Antibody Fv replacements against a DUF1876 domain-containing protein

The target was a DUF1876 domain-containing protein from Actinomycetes, possibly a single domain of it: MEHTTTWTMNIVIDEHDGQTRAEALLRHGDGTTRTGTGLARRNPRDTDVPEIGDELAVARALADLSHQLLESTATDIEAVTHRPAHLAR

The starting Fv, with heavy (HC) and light (LC) chains each numbered sequentially, was: VH: QVQLQQSGAEVKKPGESLKISCKGSGYSFTTYSIGWVRQMPGKGLEWMGIIYTDDSDTRYSPSFQGQVTISADKSISTAYMQWSSLKASDTAMYYCARGPRSSSSGSTGINIKAYDIWGQGTMVTVSS VL: DIQMTQSPSTLSASVGDRVTITCRASQSMIITVAWYQQKPGKAPKLLIYQTTNLQSGVPSRFSGSESGTEFTLTISSLQPDDFATYYCQQSLVASSTFGQGTKLEIK

Modelled complex:
Amino acid sequence: MEHTTTWTMNIVIDEHDGQTRAEALLRHGDGTTRTGTGLARRNPRDTDVPEIGDELAVARALADLSHQLLESTATDIEAVTHRPAHLAR
Amino acid sequence: QVQLQQSGAEVKKPGESLKISCKGSGYSFTTYSIGWVRQMPGKGLEWMGIIYTDDSDTRYSPSFQGQVTISADKSISTAYMQWSSLKASDTAMYYCARGPRSSSSGSTGINIKAYDIWGQGTMVTVSS
Amino acid sequence: DIQMTQSPSTLSASVGDRVTITCRASQSMIITVAWYQQKPGKAPKLLIYQTTNLQSGVPSRFSGSESGTEFTLTISSLQPDDFATYYCQQSLVASSTFGQGTKLEIK
Repeated sequence: MEHTTTWTMNIVIDEHDGQTRAEALLRHGDGTTRTGTGLARRNPRDTDVPEIGDELAVARALADLSHQLLESTATDIEAVTHRPAHLAR
Repeated sequence: QVQLQQSGAEVKKPGESLKISCKGSGYSFTTYSIGWVRQMPGKGLEWMGIIYTDDSDTRYSPSFQGQVTISADKSISTAYMQWSSLKASDTAMYYCARGPRSSSSGSTGINIKAYDIWGQGTMVTVSS
Repeated sequence: DIQMTQSPSTLSASVGDRVTITCRASQSMIITVAWYQQKPGKAPKLLIYQTTNLQSGVPSRFSGSESGTEFTLTISSLQPDDFATYYCQQSLVASSTFGQGTKLEIK
């Protein structure tokens, strides 16, 4: 049987004094959640274009979340198999 | 032994300044944020603000914006809260707590979105 | 900002009872909740993080769950050590909010 499940995600972006912080909150189908975070600091020499800081912070938050999913998957495999698991990207 | 040690109780008069401290030990101070929480006598917990200790990026609850200054000195693993002019309504217990990661590095600093280590609190009494 | 409305304000129960405490978020966006226990004269202690995860060293009788905008702390079999005040907390990237608290009294 083929099966479809849906996950949802919120991304919250906060810009303050040349700092952009982003948080990606992932909700699994079973209701559990994981959070990735990212930071982008504006270089004083750069043009102040908020969208660039937002994109970078979000990209870093998503990368952090991806890493946590890989770590969680390795842990879940270890709980079932009782052996170490290492997952490549 | 991860700890947050706060400075001792203070008795002050209205209009006086005050700076209280929160020293972290047993962990990498700049890996985690420090949050500040007020508890007025007999009342609940109120989030005041947070400092990301790696770069001193500081955010405040709207209720406390402009009322206090949060800062940190990472060379001595210490966060601070400061009032320039105390009011009687500032009488409360003040806690610092270790919060979400300051760094985006995911390999060691699990982001639990919670305050997992609390200081013992600093009682501040402001009266004539 | 997301407000957290905690109920009940006070709860009386006997040793051995199953106890539930709830927090309702003011918005339906995806959030996570932490739960804290505070005894008189003591700092708060983290019990649950990210809605369902038990903090290390916390007894397994404590659990957290959610349904829609409602978040629940459950104590499956109340012990004498569990009377305290309980708080929920939500955090966004640059802000946080506590519920008003629930005082759990042993009957």

All structures and binding effects described here were computed, and none were measured.

With HC D54N and LC I30V/L92K applied, the first candidate's predicted binding was reduced. LC I30, in CDR-L1, had rested against target T8, M9, N10, L25 and R27, while HC D54 and LC L92 had only grazed the target. The candidate could not be placed reliably, so the cause stayed unclear and the starting design remained the template.

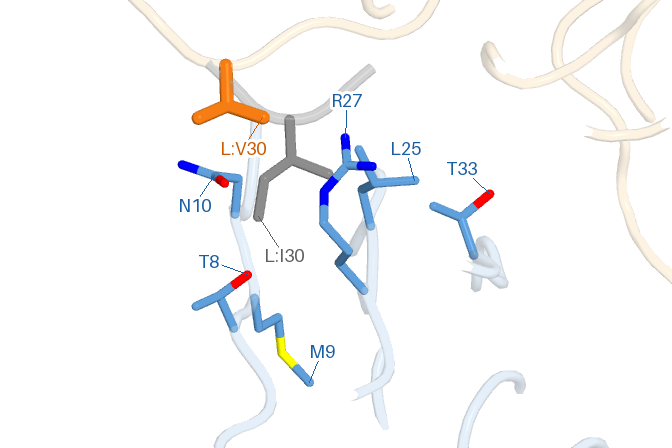
LC I30V near target N10, L25 and R27, with the old side chain gray, the new one orange and target residues blue. Dashes in these pictures mark polar contacts in a single prediction; only those that persist from model to model count as bonds in the text.

Once HC Y52K/S102T and LC S91T were introduced, the predicted interaction weakened sharply. HC Y52, in CDR-H2, had leaned on target R21, and the two serines had made little contact. A lysine beside that arginine might be repelled, but no trustworthy structure emerged to check this.

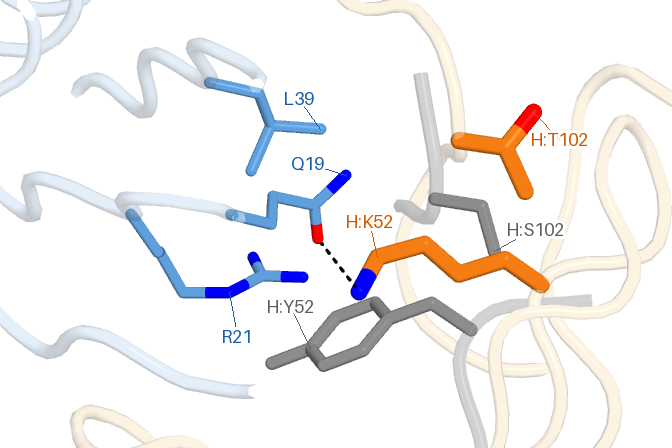
HC Y52K/S102T beside target Q19, R21 and L39.

The expected effect on affinity of HC R101H with LC T32H/L92N was detrimental. HC R101, in CDR-H3, had formed a salt bridge with D64 on the target's helix, which a shorter, mostly neutral histidine would struggle to keep. LC T32 had sat against target L25 and T33. The new binding arrangement was again too uncertain to interpret.

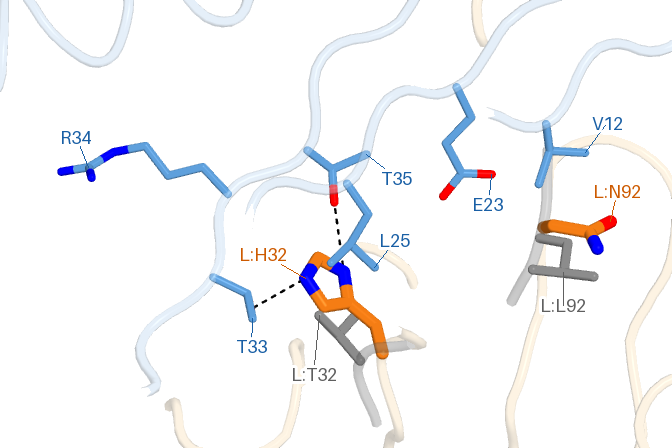
LC T32H/L92N near target E23, L25 and T33.

When the binder took on HC Y52F and LC T32P/L92I, the result was a predicted improvement in binding. HC F52 stayed against target R21, and LC P32 kept target L25 but let go of T33. In CDR-L3, LC I92 reached target V12, where leucine had only brushed target E23. Neighboring LC V93 gained a backbone hydrogen bond with E23 and took over the target D14 contact from LC A94. Better nonpolar fit against the target's strands is a plausible reason, though no replacement was isolated. This candidate became the template.

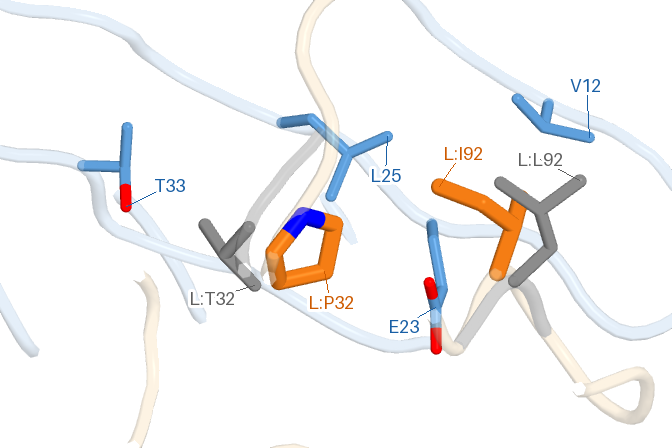
LC T32P/L92I with target V12, E23, L25 and T33.

The modelled grip of the LC V93I candidate neither tightened nor loosened appreciably. Isoleucine kept valine's contacts with target V12, D14, R21 and E23, including the backbone hydrogen bond, and added target A22. The extra carbon apparently fitted without paying off, so the template kept valine.

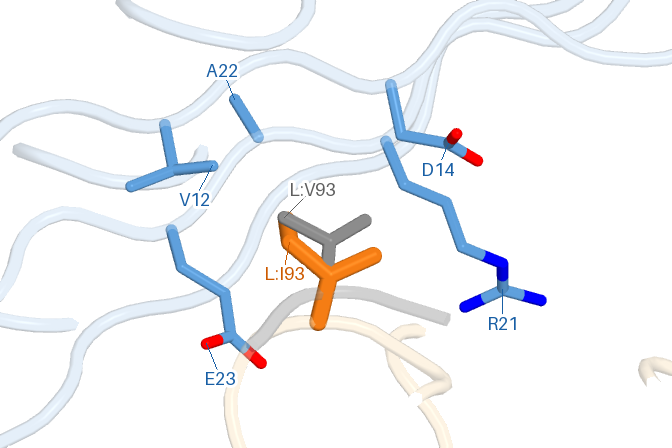
LC V93I among target V12, D14, R21, A22 and E23.

With HC F52Y/N111P and LC S91G applied, binding was predicted to be reduced. The restored HC tyrosine met target R21 as phenylalanine had, and LC G91 stayed marginal. HC P111 settled against target Q68, whereas asparagine had skimmed target T37. These contacts did not explain the loss, although proline and glycine can both alter how a loop folds.

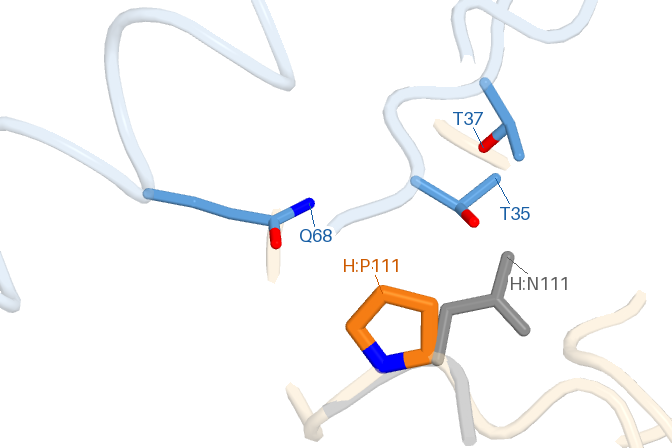
HC N111P near target T35, T37 and Q68.

Once HC T58I and LC I92Y/V93T were introduced, the computed interaction weakened. LC Y92 kept target V12 and added L25, but LC T93 gave up valine's contacts and backbone hydrogen bond, merely grazing V12. HC I58 remained peripheral. The HC D55 salt bridge to target R21 and the LC I30 backbone bond to target N10 also went, despite new bonds to target T33 and T37. Threonine resembles valine in shape, so its polarity may have suited this spot poorly.

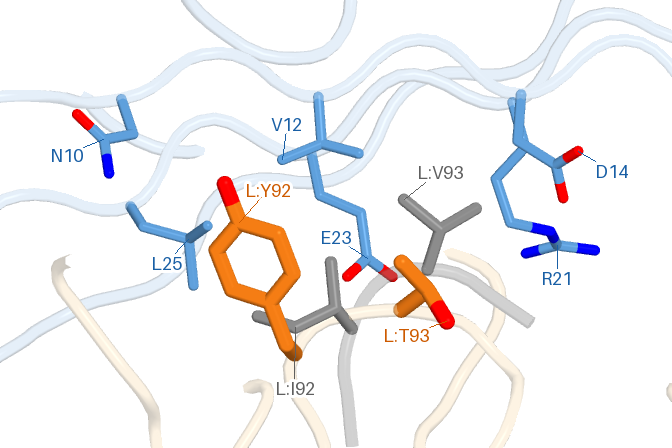
LC I92Y/V93T near target V12, D14, R21, E23 and L25.

For HC D55T/D57S with LC S91F, essentially no effect on affinity was expected. HC D55 had formed salt bridges with target R21 and R41, and HC D57 with R21. Their neutral successors hardly reached the target, and LC F91 made little contact. Meanwhile, HC R59 no longer sat near the like-charged R21, and HC N111 gained a hydrogen bond to target T37. Either these changes compensated or the bridges were worth little. The template was unchanged.

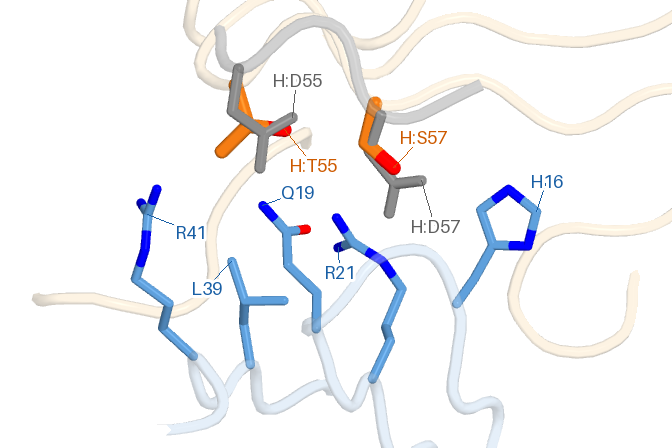
HC D55T/D57S near target Q19, R21, L39 and R41.

Giving the template LC I30V alone resulted in a predicted improvement in binding. Valine kept all of isoleucine's contacts, including the backbone hydrogen bond with target N10, and added target L26. LC Q50, in CDR-L2, gained backbone hydrogen bonds with target T33, and HC N111 bonded to target T37. The smaller side chain may have let the light chain sit closer to the strands. This became the template, and it suggested that the first candidate had suffered from its other replacements or its different background.

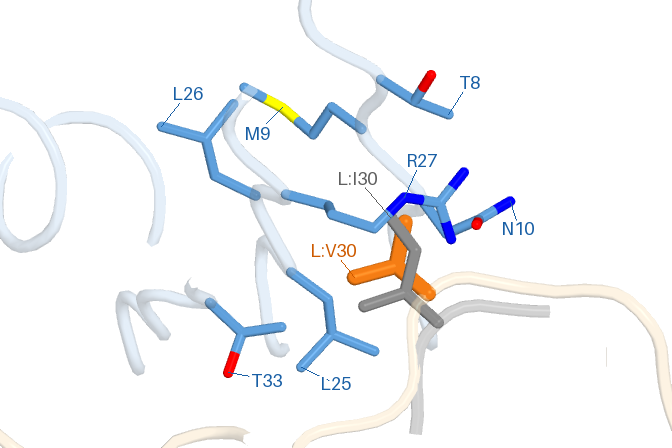
LC I30V against target T8, M9, N10, L25, L26 and R27.

For the candidate carrying HC D55R/T58S and LC I92L, the predicted grip loosened. HC D55 had been bonding with target Q19 and R21, whereas arginine lay against target L39 and close to the positive R41. HC D54 picked up a salt bridge to R21, and HC S58 stayed marginal. LC L92 lost isoleucine's firm contact with target V12 and L25. Charge repulsion and poorer nonpolar fit could both have contributed.

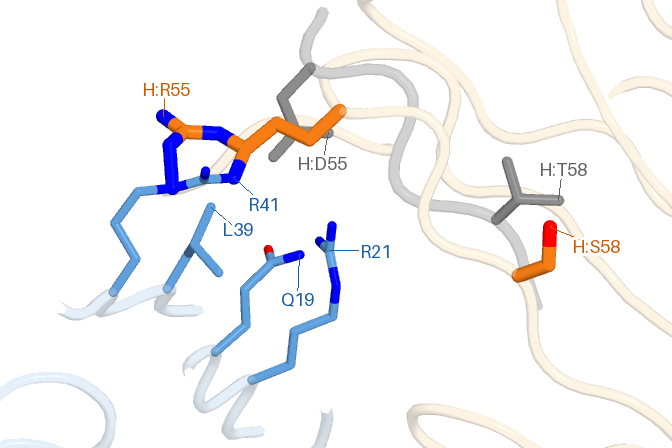
HC D55R/T58S near target Q19, R21, L39 and R41.

With HC R59T/R101Y and LC V30W applied, predicted binding was greatly reduced. The HC replacements removed the salt bridges to target D14 and D64, respectively. LC W30 kept the backbone bond to target N10 and touched target R27 and T33, but left T8, M9, L25 and L26. The bonds from LC Q50 to target T33 and HC N111 to target T37 disappeared too. Tryptophan was probably too bulky, though its cost could not be separated from that of the lost charges.

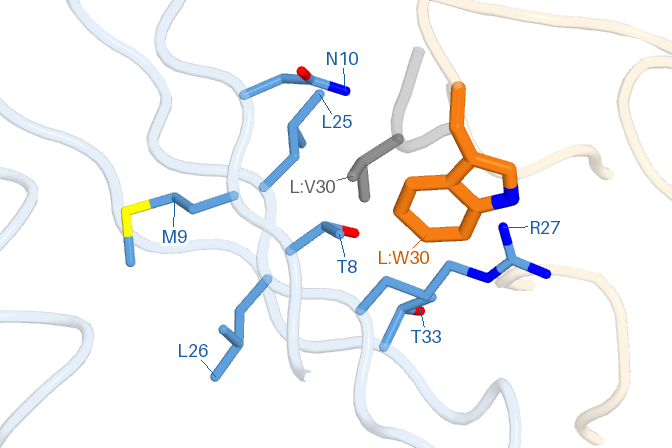
LC V30W near target T8, N10, L25, R27 and T33.

Once HC S107Y/N111Q and LC P32S were introduced, the modelled interaction weakened substantially. HC Y107 reached target A63, D64 and H67, where serine had scarcely made contact. HC Q111 lay against target T35 and T37 without asparagine's hydrogen bond. LC S32 largely lost proline's hold on target L25, while LC V30 lost target M9 and LC Q50 lost its backbone bonds to target T33. The added helix contact seemingly could not make up for a poorly seated light chain.

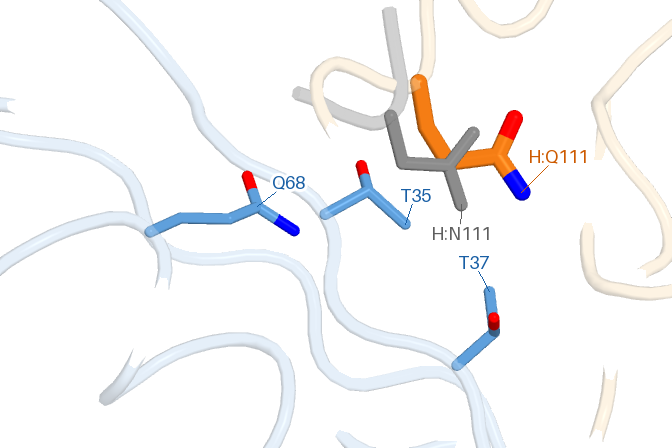
HC N111Q beside target T35, T37 and Q68.

The expected effect on affinity of HC S103R/T108E with LC I92F was strongly detrimental. HC S103 had hydrogen-bonded to target R21, HC T108 had no lasting contact, and LC I92 had rested on target V12 and L25. Like-charge repulsion at R21 or crowding by phenylalanine were possible causes, but the complex could not be modelled with confidence.

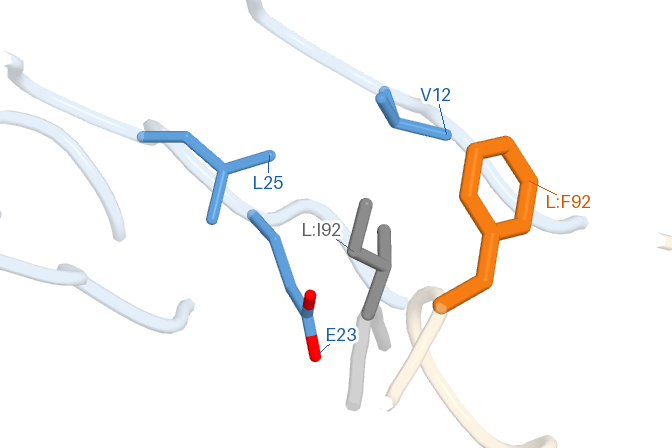
LC I92F near target V12, E23 and L25.

When the newer template took on LC V93I, the predicted result was no real change in binding. Isoleucine kept target V12, D14 and E23 and added I13 and R21, while HC N111 lost its bond to target T37. Again, more contact brought no advantage, and valine stayed.

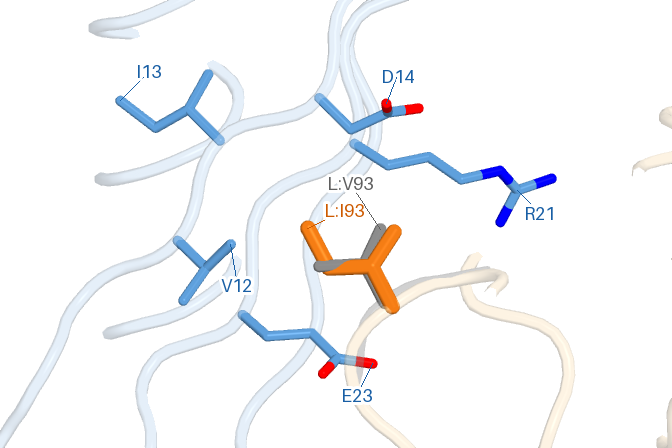
LC V93I among target V12, I13, D14, R21 and E23.

The computed grip of the LC T51V candidate stayed about the same. Valine rested on target T33, which threonine had only brushed, but neighboring LC T52 lost target G31. This looked like an even trade within CDR-L2, and the template kept threonine.

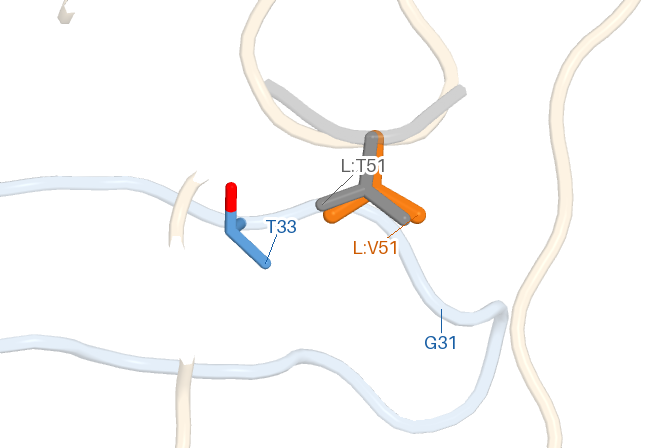
LC T51V beside target G31 and T33.

With HC G106S/I110S/N111D applied, predicted binding was enhanced. These CDR-H3 residues did little directly: S106 had no persistent contact, like the glycine before it, S110 grazed target R34 and Q68, and D111 gave up the hydrogen bond to target T37. The visible gain was at LC Q50, which lost one bond to the backbone of target T33 but made new hydrogen bonds to T33 and T35 and contacted target R34. The benefit was perhaps indirect, through loop shape, and no single replacement could be credited. This candidate became the template.

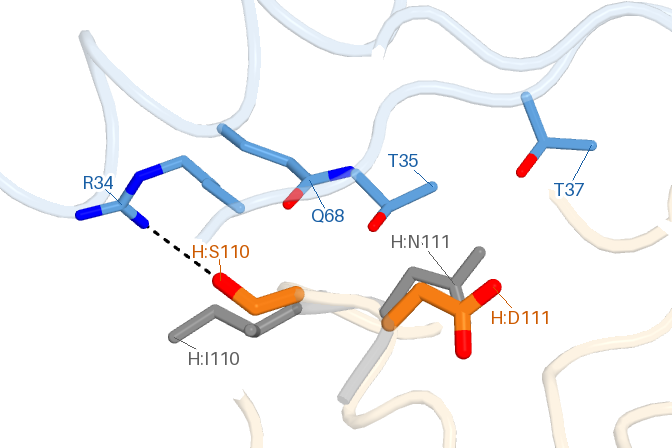
HC I110S/N111D near target R34, T35, T37 and Q68.

Once HC D55E/S102F/K113R was introduced, the predicted interaction weakened. HC E55 kept target Q19 and R41 but lost the salt bridge to R21, and HC R113 reproduced lysine's contacts with target E23 and T35. HC F102 spread across target R21, E23, T37, G38 and L39, where serine had held nothing steadily. However, the bridge from HC R101 to target D64 and a bond from LC T51 to target T33 vanished, so the ring may have displaced its surroundings.

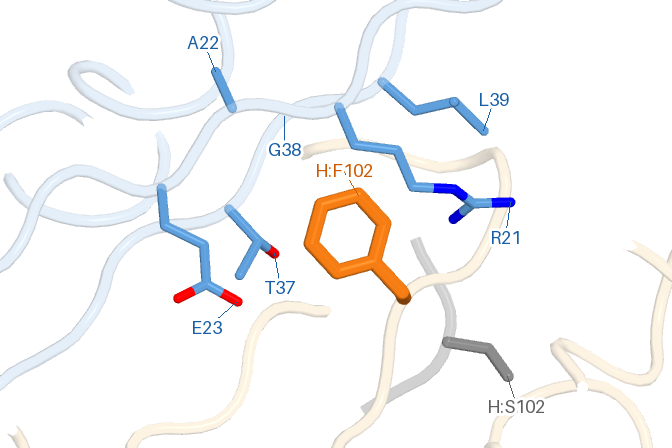
HC S102F against target R21, E23, T37, G38 and L39.

The best design overall carried HC Y52F/G106S/I110S/N111D and LC I30V/T32P/L92I. It was predicted to bind far better than the start, with moderate confidence in its interface. Its sequence was: VH: QVQLQQSGAEVKKPGESLKISCKGSGYSFTTYSIGWVRQMPGKGLEWMGIIFTDDSDTRYSPSFQGQVTISADKSISTAYMQWSSLKASDTAMYYCARGPRSSSSSSTGSDIKAYDIWGQGTMVTVSS VL: DIQMTQSPSTLSASVGDRVTITCRASQSMVIPVAWYQQKPGKAPKLLIYQTTNLQSGVPSRFSGSESGTEFTLTISSLQPDDFATYYCQQSIVASSTFGQGTKLEIK

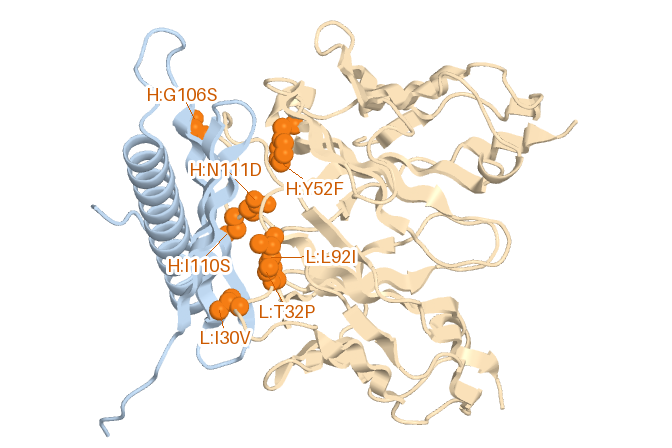
The final complex, with the target pale blue, the binder pale orange and side chains that differ from the start as orange spheres.

For this target, the predictions favored compact nonpolar side chains against the strands: LC V30 over target N10 and L25, LC P32 on L25, LC I92 on V12 and L25, and valine or isoleucine at LC 93 between V12, D14 and E23. Only the valine at LC 30 showed a benefit in isolation. They also favored keeping LC Q50 hydrogen-bonded to target T33 and T35, an aromatic at HC 52 against target R21, and small polar residues at HC 106, 110 and 111.

The favored designs kept positive HC R59, R101 and K113 opposite target D14, D64 and E23, and negative LC E66 opposite target R27. The acidic HC D55 and D57, facing target R21 and R41, looked more negotiable. The predictions argued against added positive charge near those two arginines, polar residues at LC 92 or 93, and large rings at LC 30 or 92 or HC 102 or 107, although each was tried only alongside other replacements. Extra contact area alone was no guarantee of better predicted binding.